The target is a TetR family transcriptional regulator C-terminal domain-containing protein from Streptomyces.

Target sequence: MNGSEASIGCLQTSTATVPARMVASRQALLTFAMDFAAEQTTRRISRSLEELGDPPHPRDVLRLTLTEMLPLHADARATSRMNAAYVVEALHDEKVFARTRDAMAQGRLQIEQLIRQAIVDGHIDSTRDPATETNLLLALTGFATLIELNVIDPRDALKAVDQHLDRLFG

Starting nanobody, numbered sequentially along the chain: QVQLVESGGGLVQAGGSLRLSCVVSGSVFKINGHGWYRQAPGKQRELVAAIFIGGNTEYVDSVKGRFTISKDNAKKTVYLQMNSLKPEDTADYFCNLGPLLPFMPSVWGQGTQVTVSS

Predicted starting complex, target first:
């Protein structure tokens, strides 16, 4: 069969993607890496939150959350890159998709509830829509790509984050 | 490292009550939101109740008024008080430590079985 060149060529050109039988190994590795990154990030944020007071002001909590999602230091950059890889895997694996969707939905809900409480406490104007404001905050994580590709200076991303938070809490 | 250990599941008659407990190891307990999820055979895992950093709670409609989520910061424990149990509440119940960052995975416990008989 002309398949000797095609079949061997497919194997030899090995520019082909990871074989299907290796998917579980790749998935397992990415899941382990994400779980480890989540634990390390949680510890880092916990320490920072303890330094912000008790209870911390919601603006400070949101700023910390957003800046930890940006590649502004080595650990946050590693987390950002790993998250991007996990999202790509989610597009090809239903279990990873479900885990990723659930994690994102939970995280989004936590931010929304923080905003709702900030409105009750008078830190944010009551005419603001919590769901919309949450989506706008999450959109700022798009700065990660711009920073990684050197399209913008990290200081410009931080300035934009701070200006947005001042508007929200202003 | 963070570990979640659930307890309190078991067999109970309809109309009865159970209290689920989830002990969270580590210092991160007080700063993360927590949730209880359940998964019935052949169904997708669903959120049952959540408690957030600020103390606000959320419940799926089918358990409102019957279930109460709470936490004890000193004991690093999250509770789910389940009253007026129905056969439809039969499921594996999982404790969840919610992510502070939206793209990060949650941390899950092993689960505890709740069976509600007629």
């Amino acid at each position: 069969m002309n398949g000797s060149e095609a079949s061997i060529g497919c194997l030899q050109t090995s520019t082909a993607t990871v074989p299907a039988r290796m998917v579980a190994s790749r998935q397992a590795l990415l899941t382990f890496a994400m779980d480890f990154a989540a634990e390390q990030t949680t510890r880092r944020i916990s320490r920072s939150l303890e330094e912000l007071g008790d209870p911390p002001h919601p603006r400070d909590v949101l700023r910390l959350t957003l800046t930890e999602m940006l590649p502004l230091h080595a650990d946050a950059r590693a987390t950002s890159r790993m998250n991007a890889a996990y999202v790509v895997e989610a597009l090809h694996d239903e279990k990873v998709f479900a885990r990723t969707r659930d994690a994102m939905a939970q995280g989004r809900l936590q931010i929304e509830q923080l905003i709702r409480q900030a409105i009750v406490d008078g830190h944010i104007d009551s005419t603001r829509d919590p769901a919309t404001e949450t989506n706008l905050l999450l959109a700022l994580t798009g700065f990660a790509t711009l920073i990684e590709l050197n399209v913008i200076d990290p200081r410009d991303a931080l300035k934009a984050v701070d200006q947005h938070l001042d508007r929200l809490f202003g | 490292q963070v570990q979640l250990v659930e307890s309190g599941g078991g067999l109970v008659q309809a109309g009865g009550s159970l209290r689920l407990s989830c002990v969270v190891s580590g210092s991160v307990f007080k700063i993360n939101g927590h949730g209880w999820y359940r998964q019935a055979p052949g169904k997708q895992r669903e959120l049952v109740a959540a408690i957030f950093i600020g103390g606000n709670t959320e419940y799926v409609d089918s358990v409102k008024g019957r279930f109460t989520i709470s936490k004890d910061n000193a004991k690093k424990t999250v509770y789910l008080q389940m009253n007026s149990l129905k056969p439809e509440d039969t499921a594996d119940y999982f404790c969840n430590l919610g992510p502070l960052l939206p793209f990060m995975p949650s941390v899950w416990g092993q689960g505890t079985q709740v069976t509600v008989s007629s």

Every gain, loss and neutral effect described here is a computational estimate, as is every structure, and none has been measured.

## Variant 1: N96S

Placed in the starting design, which is the first reference, N96S is predicted to be inconsequential for binding. Asn96, in the nanobody's CDR3, only grazes target Gln106, and the shorter serine makes no lasting contact. Little seems to depend on so marginal an interaction, and Asn96 stays.

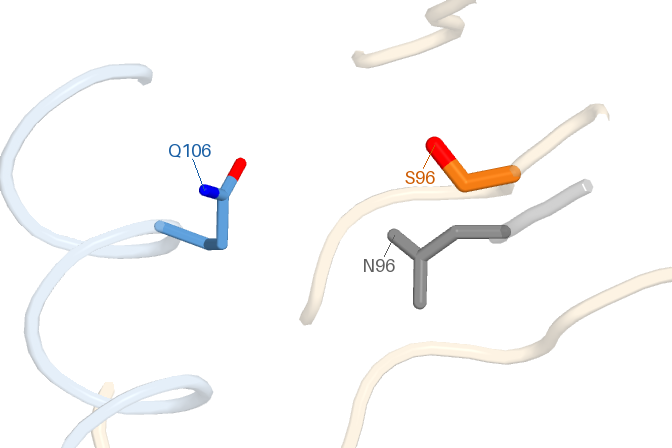
N96S beside target Gln106, with the old side chain in gray, the new one in orange and target residues in blue. Dashes in these pictures mark polar contacts in a single prediction; the description keeps to bonds found in a majority of the models.

## Variant 2: F52L/L100R/P102N

For the F52L/L100R/P102N variant, the predicted affinity declines sharply. In the reference, Phe52 of CDR2 lies against target Leu109, Gln110 and Gln113. In CDR3, Leu100 meets target Ile45, while Pro102 nestles among target Met69, Gly107, Ile111 and Leu138 and forms a main-chain hydrogen bond with target Met104.

The variant cannot be placed on the target with any confidence, so its contacts are unknown. Bringing a charge and a polar amide to largely nonpolar surfaces while shrinking an aromatic side chain is plausibly costly, but no single replacement can be blamed.

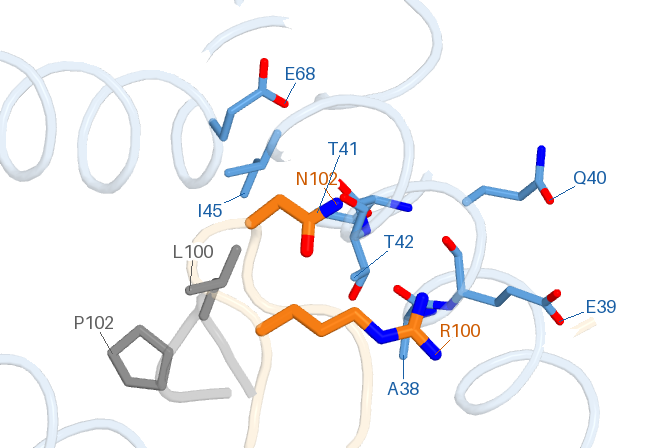
P102N and L100R, laid onto the earlier design's pose, with target residues including Thr41, Thr42, Ile45 and Glu68.

## Variant 3: P105T

The computed verdict on P105T is neutral. Pro105 of CDR3 rests on target Met34 and Ala38, whereas threonine keeps only Ala38. Elsewhere, nanobody Phe103 gains target Val87, and nanobody Leu101 loses target Thr41 and Glu68, among other shifts. These exchanges may roughly cancel, suggesting that the proline ring is not essential. The reference is unchanged.

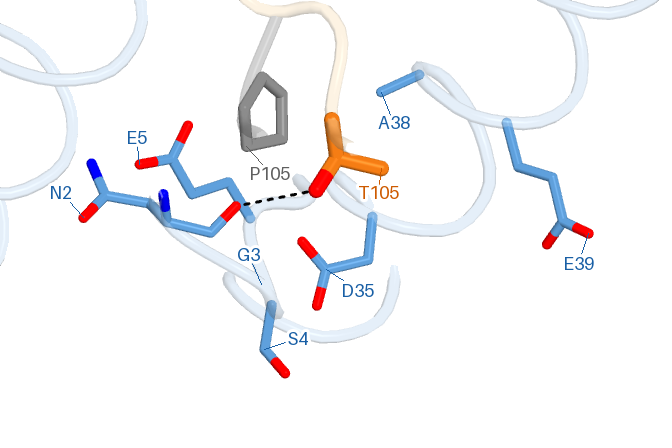
P105T with nearby target residues, including Asp35, Ala38 and Glu39.

## Variant 4: G33E

For binding to the target, G33E is predicted to be beneficial. Gly33 of CDR1 hydrogen-bonds to target Gln110 through its backbone. Glutamate preserves that bond and also lays its side chain against the glutamine, so the benefit may come from added contact area more than from charge.

Nanobody Ser27 also gains a hydrogen bond to target Ser46, and Asn96 takes over from framework Tyr37 in bonding to target Gln106. This variant becomes the reference.

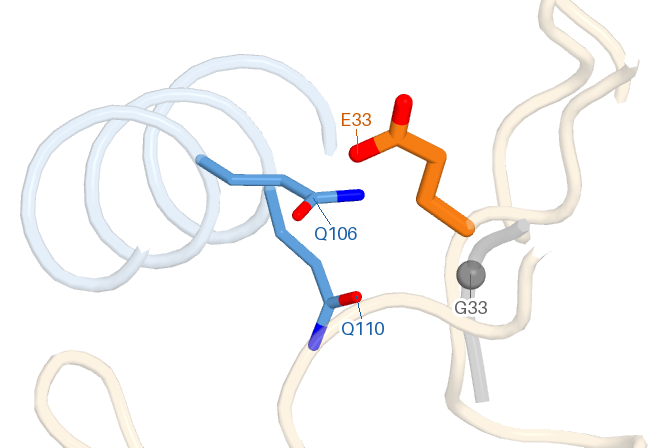
G33E with target Gln106 and Gln110.

## Variant 5: L100I

L100I pushes predicted binding upward. In the current reference, Leu100 of CDR3 contacts target Thr42, while isoleucine settles against Thr41 and Ile45 on the same helix. The two side chains are equally large and nonpolar, but isoleucine branches nearer the backbone, which may suit this surface better.

Nanobody Val28 moves from target Ser46 to Thr42, Phe103 and Pro105 pick up target Met34, and Leu101 gives up target Ile45. Ile100 is carried forward.

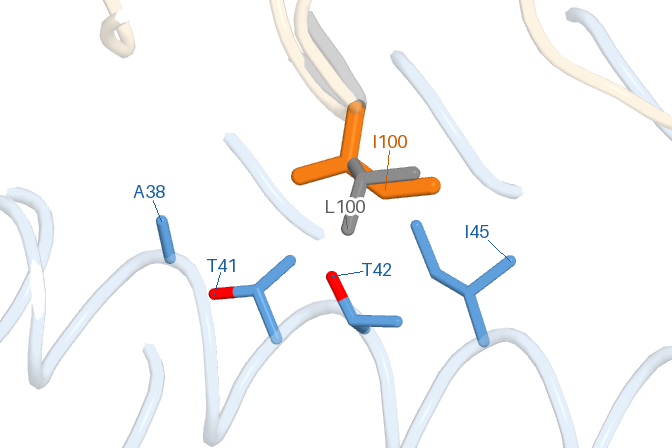
L100I with target Ala38, Thr41, Thr42 and Ile45.

## Variant 6: G98S

In the model, G98S appears strongly unfavorable to binding. Gly98 of CDR3 lightly brushes target Gln106 and Gln110, and serine presses more firmly on Gln106. Some contacts form elsewhere, but the salt bridge between nanobody Lys30 and target Asp54 disappears, as does the contact of Phe52 with target Leu109.

Glycine may provide clearance or a backbone shape that serine cannot, so that one added contact unsettles others. Gly98 is retained.

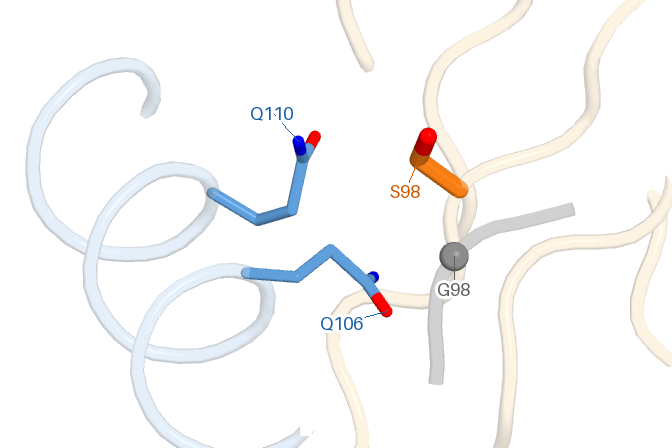
G98S with target Gln106 and Gln110.

## Variant 7: I31L

With I31L, the computed affinity holds steady. Either side chain at this CDR1 position lies against target Leu49, so one nonpolar contact is exchanged for a similar one. Small gains for nanobody Ile100 and Leu101 accompany the loss of Phe103's contact with target Met34. The reference keeps Ile31.

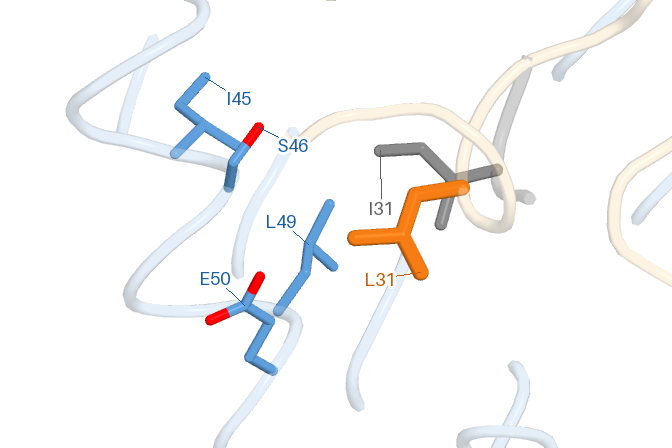
I31L with target Ile45, Ser46, Leu49 and Glu50.

## Variant 8: P102L

For P102L, the predicted verdict is a loss. Pro102 of CDR3 contacts target Met69 and Gly107. Leucine keeps both, reaches target Leu138 and makes a main-chain hydrogen bond with target Met104.

That local improvement comes with losses in CDR1, where Ser27 lets go of target Ser46 and Lys30 of target Asp54. Proline's compact, rigid ring may hold CDR3 in a shape that suits the rest of the interface, and it stays.

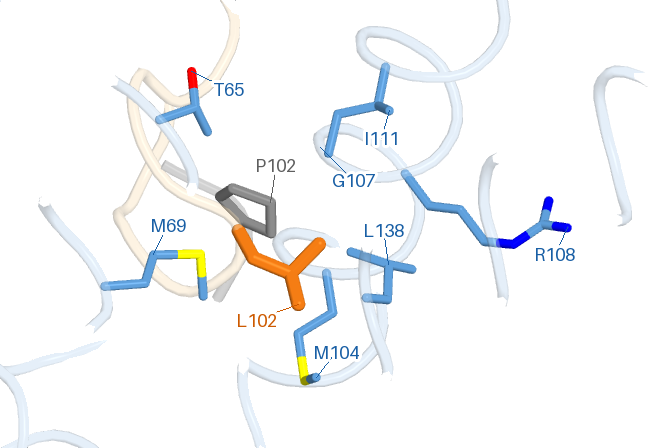
P102L with target residues including Met69, Met104, Gly107 and Leu138.

## Variant 9: I53V

The modelled effect of I53V on binding is beneficial. Ile53 of CDR2 makes only glancing contact with target Leu114, and the smaller valine is just as loosely engaged with target Gln117. Nanobody Val28 regains target Ser46, but these modest changes do not clearly explain the improvement. The variant becomes the reference.

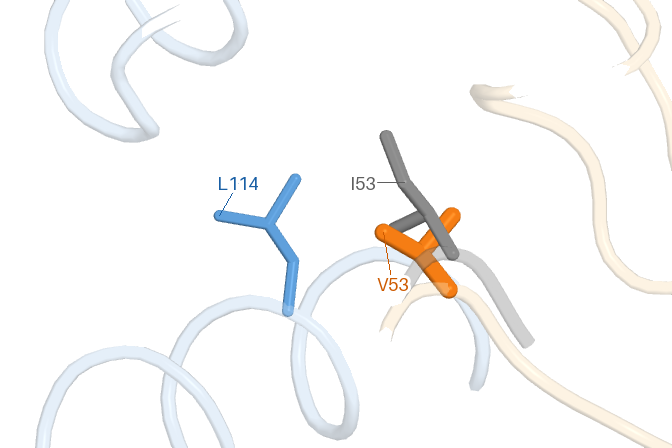
I53V with target Leu114.

## Variant 10: G98S

Now in the Val53 background, G98S drives predicted binding steeply downward. Serine again leans on target Gln106 where glycine only skims Gln106 and Gln110, and the nanobody shifts on the target. New contacts appear, but Asn96 and Pro99 both lose target Gln106, and Ile100 loses target Thr41.

The repeated result strengthens the inference that even a small side chain here disturbs how CDR3 sits. The reference stands.

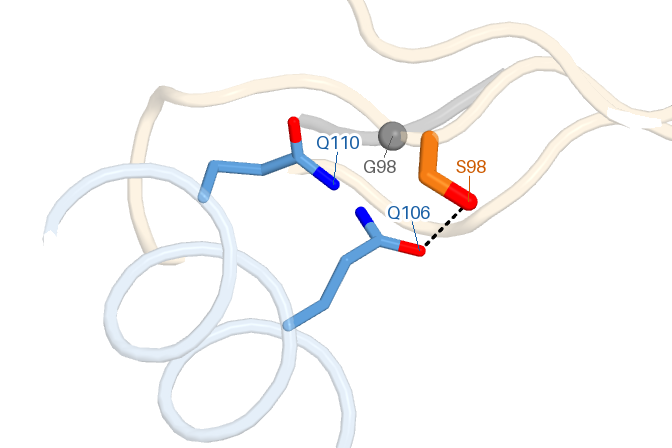
G98S in the Val53 background, with target Gln106 and Gln110.

## Variant 11: N32Y/N96D/S106D

Placed in the reference, N32Y/N96D/S106D is expected to be highly unfavorable to binding. In CDR1, tyrosine lies against target Gln110, which Asn32 scarcely reaches. In CDR3, Asn96 and Ser106 each hydrogen-bond to target Gln106, and neither aspartate maintains a contact. Nanobody Asn56 and Glu58 also lose their hydrogen bonds to target Gln113.

Aspartate cannot donate a side-chain hydrogen bond, and clustered negative charges are costly to bury. Either could contribute, as could the bulky tyrosine. None of the replacements is kept.

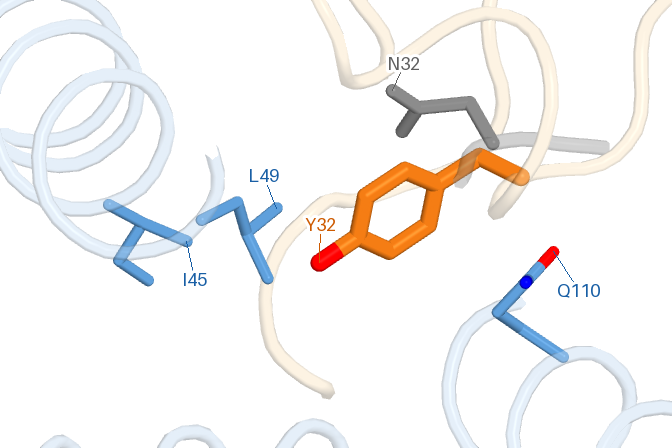
N32Y with target Ile45, Leu49 and Gln110.

## Variant 12: I31L/N32D/G98S

The predicted affinity of the I31L/N32D/G98S variant declines. Where Ile31 touches only target Leu49, Leu31 also reaches Val61 and Leu64. Asp32 gives up the faint contact of Asn32 with target Gln110, and Ser98 meets target Gln106 while its backbone bonds to Gln110.

In CDR2, Phe52 loses target Leu109, and the hydrogen bonds from Asn56 and Glu58 to target Gln113 break. Ser98 is a reasonable suspect given its earlier behavior, though this variant does not isolate it. The reference is unchanged.

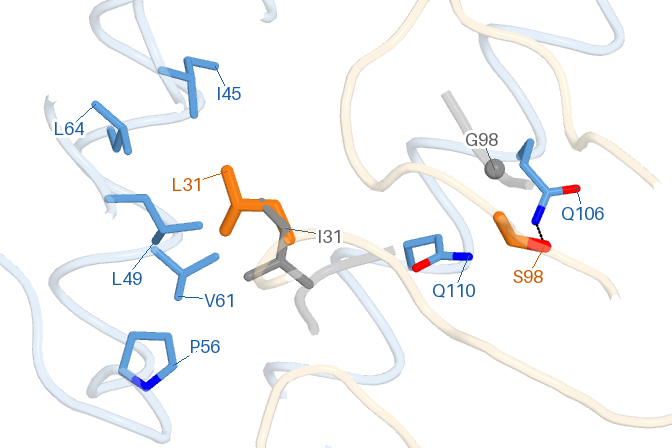
I31L and G98S with target residues including Leu49, Val61, Leu64, Gln106 and Gln110.

## Variant 13: I31L

For I31L alone in the Val53 background, the computed verdict is a loss. Leucine keeps target Leu49 and adds Pro56, but does not reach Val61 or Leu64. Nanobody Val28 moves away from target Thr42, Pro102 loses its main-chain bond to target Met104, and Phe103 loses target Met34.

The same replacement was neutral earlier, so its effect seems to depend on the surrounding residues. Ile31 stays in the reference.

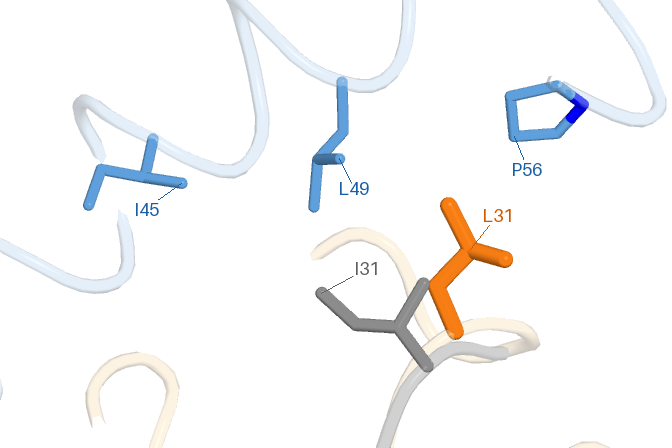
I31L with target Ile45, Leu49 and Pro56.

## Variant 14: N32Q/G98T/P99E

N32Q/G98T/P99E is predicted to be very harmful to binding. The nanobody adopts a different pose, in which Gln32 only brushes target Gln110, Gln113 and Leu114, and Thr98 rests on Gln110. Glu99 keeps the backbone hydrogen bond that Pro99 makes to Gln110, but loses the proline's contacts with target Gln106 and Gly107.

Replacing adjacent glycine and proline residues probably reshapes CDR3, although the individual effects cannot be separated. The variant is set aside.

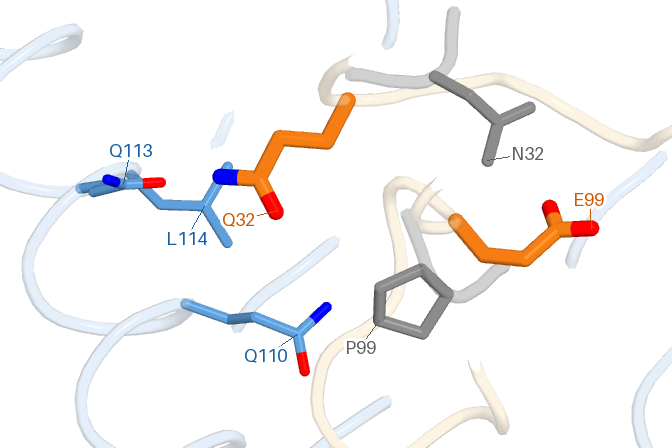
P99E and N32Q, with the old binder laid onto the new pose, near target Gln110, Gln113 and Leu114.

## Variant 15: I31L/N32D/E33G

Together, I31L/N32D/E33G push modelled binding upward. Leu31 extends from target Leu49 to Val61 and Leu64, Asp32 has no persistent contact, and Gly33 largely gives up the hold that Glu33 has on target Gln110. Nanobody Lys30 and Asn56 gain hydrogen bonds to the backbones of target Gly53 and Gln113, respectively, while Asn96 and Pro99 lose target Gln106.

Leu31 reaches this nonpolar patch in both variants containing Asp32, but in neither variant where it is introduced alone. The CDR1 replacements may therefore work together, in an arrangement that no longer needs the once helpful Glu33. All three enter the reference.

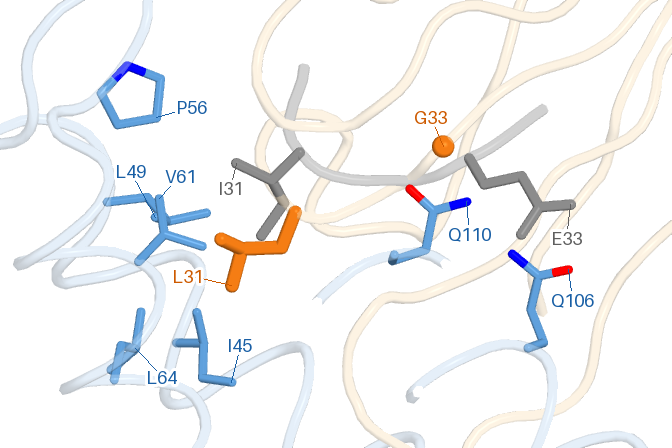
I31L and E33G with target residues including Leu49, Val61, Leu64 and Gln110.

## Variant 16: I100V

It seems from the prediction that I100V is unfavorable to binding. In this reference, Ile100 of CDR3 contacts target Gln110 and Ile111, having left its earlier partners Thr41 and Ile45. Valine, one carbon shorter, keeps Gln110 but no longer reaches Ile111. Early branching alone is apparently not enough, and isoleucine is retained for what looks like its extra reach.

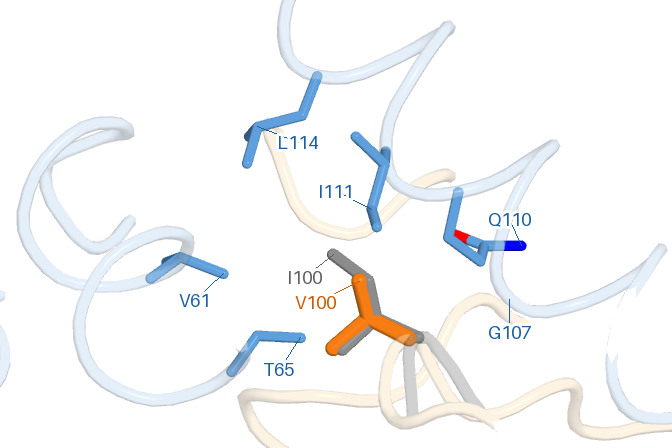
I100V with target residues including Val61, Thr65, Gln110 and Ile111.

## What the target asks of a binder

The best design is variant 15, which differs from the start by I31L/N32D/I53V/L100I. It is predicted to bind far better than the starting nanobody, and its interface is modelled with confidence.

Final sequence: QVQLVESGGGLVQAGGSLRLSCVVSGSVFKLDGHGWYRQAPGKQRELVAAIFVGGNTEYVDSVKGRFTISKDNAKKTVYLQMNSLKPEDTADYFCNLGPILPFMPSVWGQGTQVTVSS

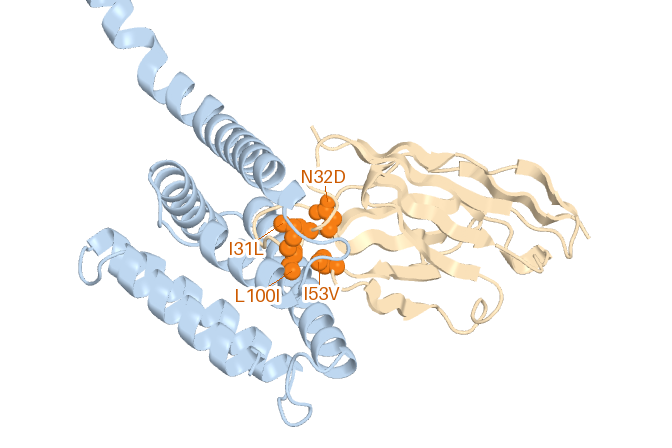
The whole final complex, with the target in pale blue, the binder in pale orange and side chains that differ from the start as orange spheres.

The predictions favor a nonpolar CDR3 fitted against the target's helices. Ile100 meets target Gln110 and Ile111, and isoleucine is preferred there to leucine or valine in the backgrounds tested. Leu101 meets target Thr65, the rigid Pro102 meets target Met69 and Met104, and the aromatic Phe103 meets target Asn83, Val87 and Met104.

Aliphatic side chains extend this surface, with nanobody Val28 on target Thr42, Ile45 and Leu49, Leu31 on target Leu49, Val61 and Leu64, and Val53 on target Val61 and Gln110. Leu31 is favored only in combination with Asp32 and Gly33. Nanobody Phe52 covers target Leu109 and Gln113, while polar groups supply hydrogen bonds, from Lys30 to the backbone of target Gly53, Asn56 to target Gln113 and framework Asn73 to target Asp54.

The predictions argue against a side chain at nanobody position 98 and against leucine in place of Pro102. Charged replacements in CDR3 also fare badly, though they appear only alongside other changes. An added local contact is best judged by what it costs the rest of the interface.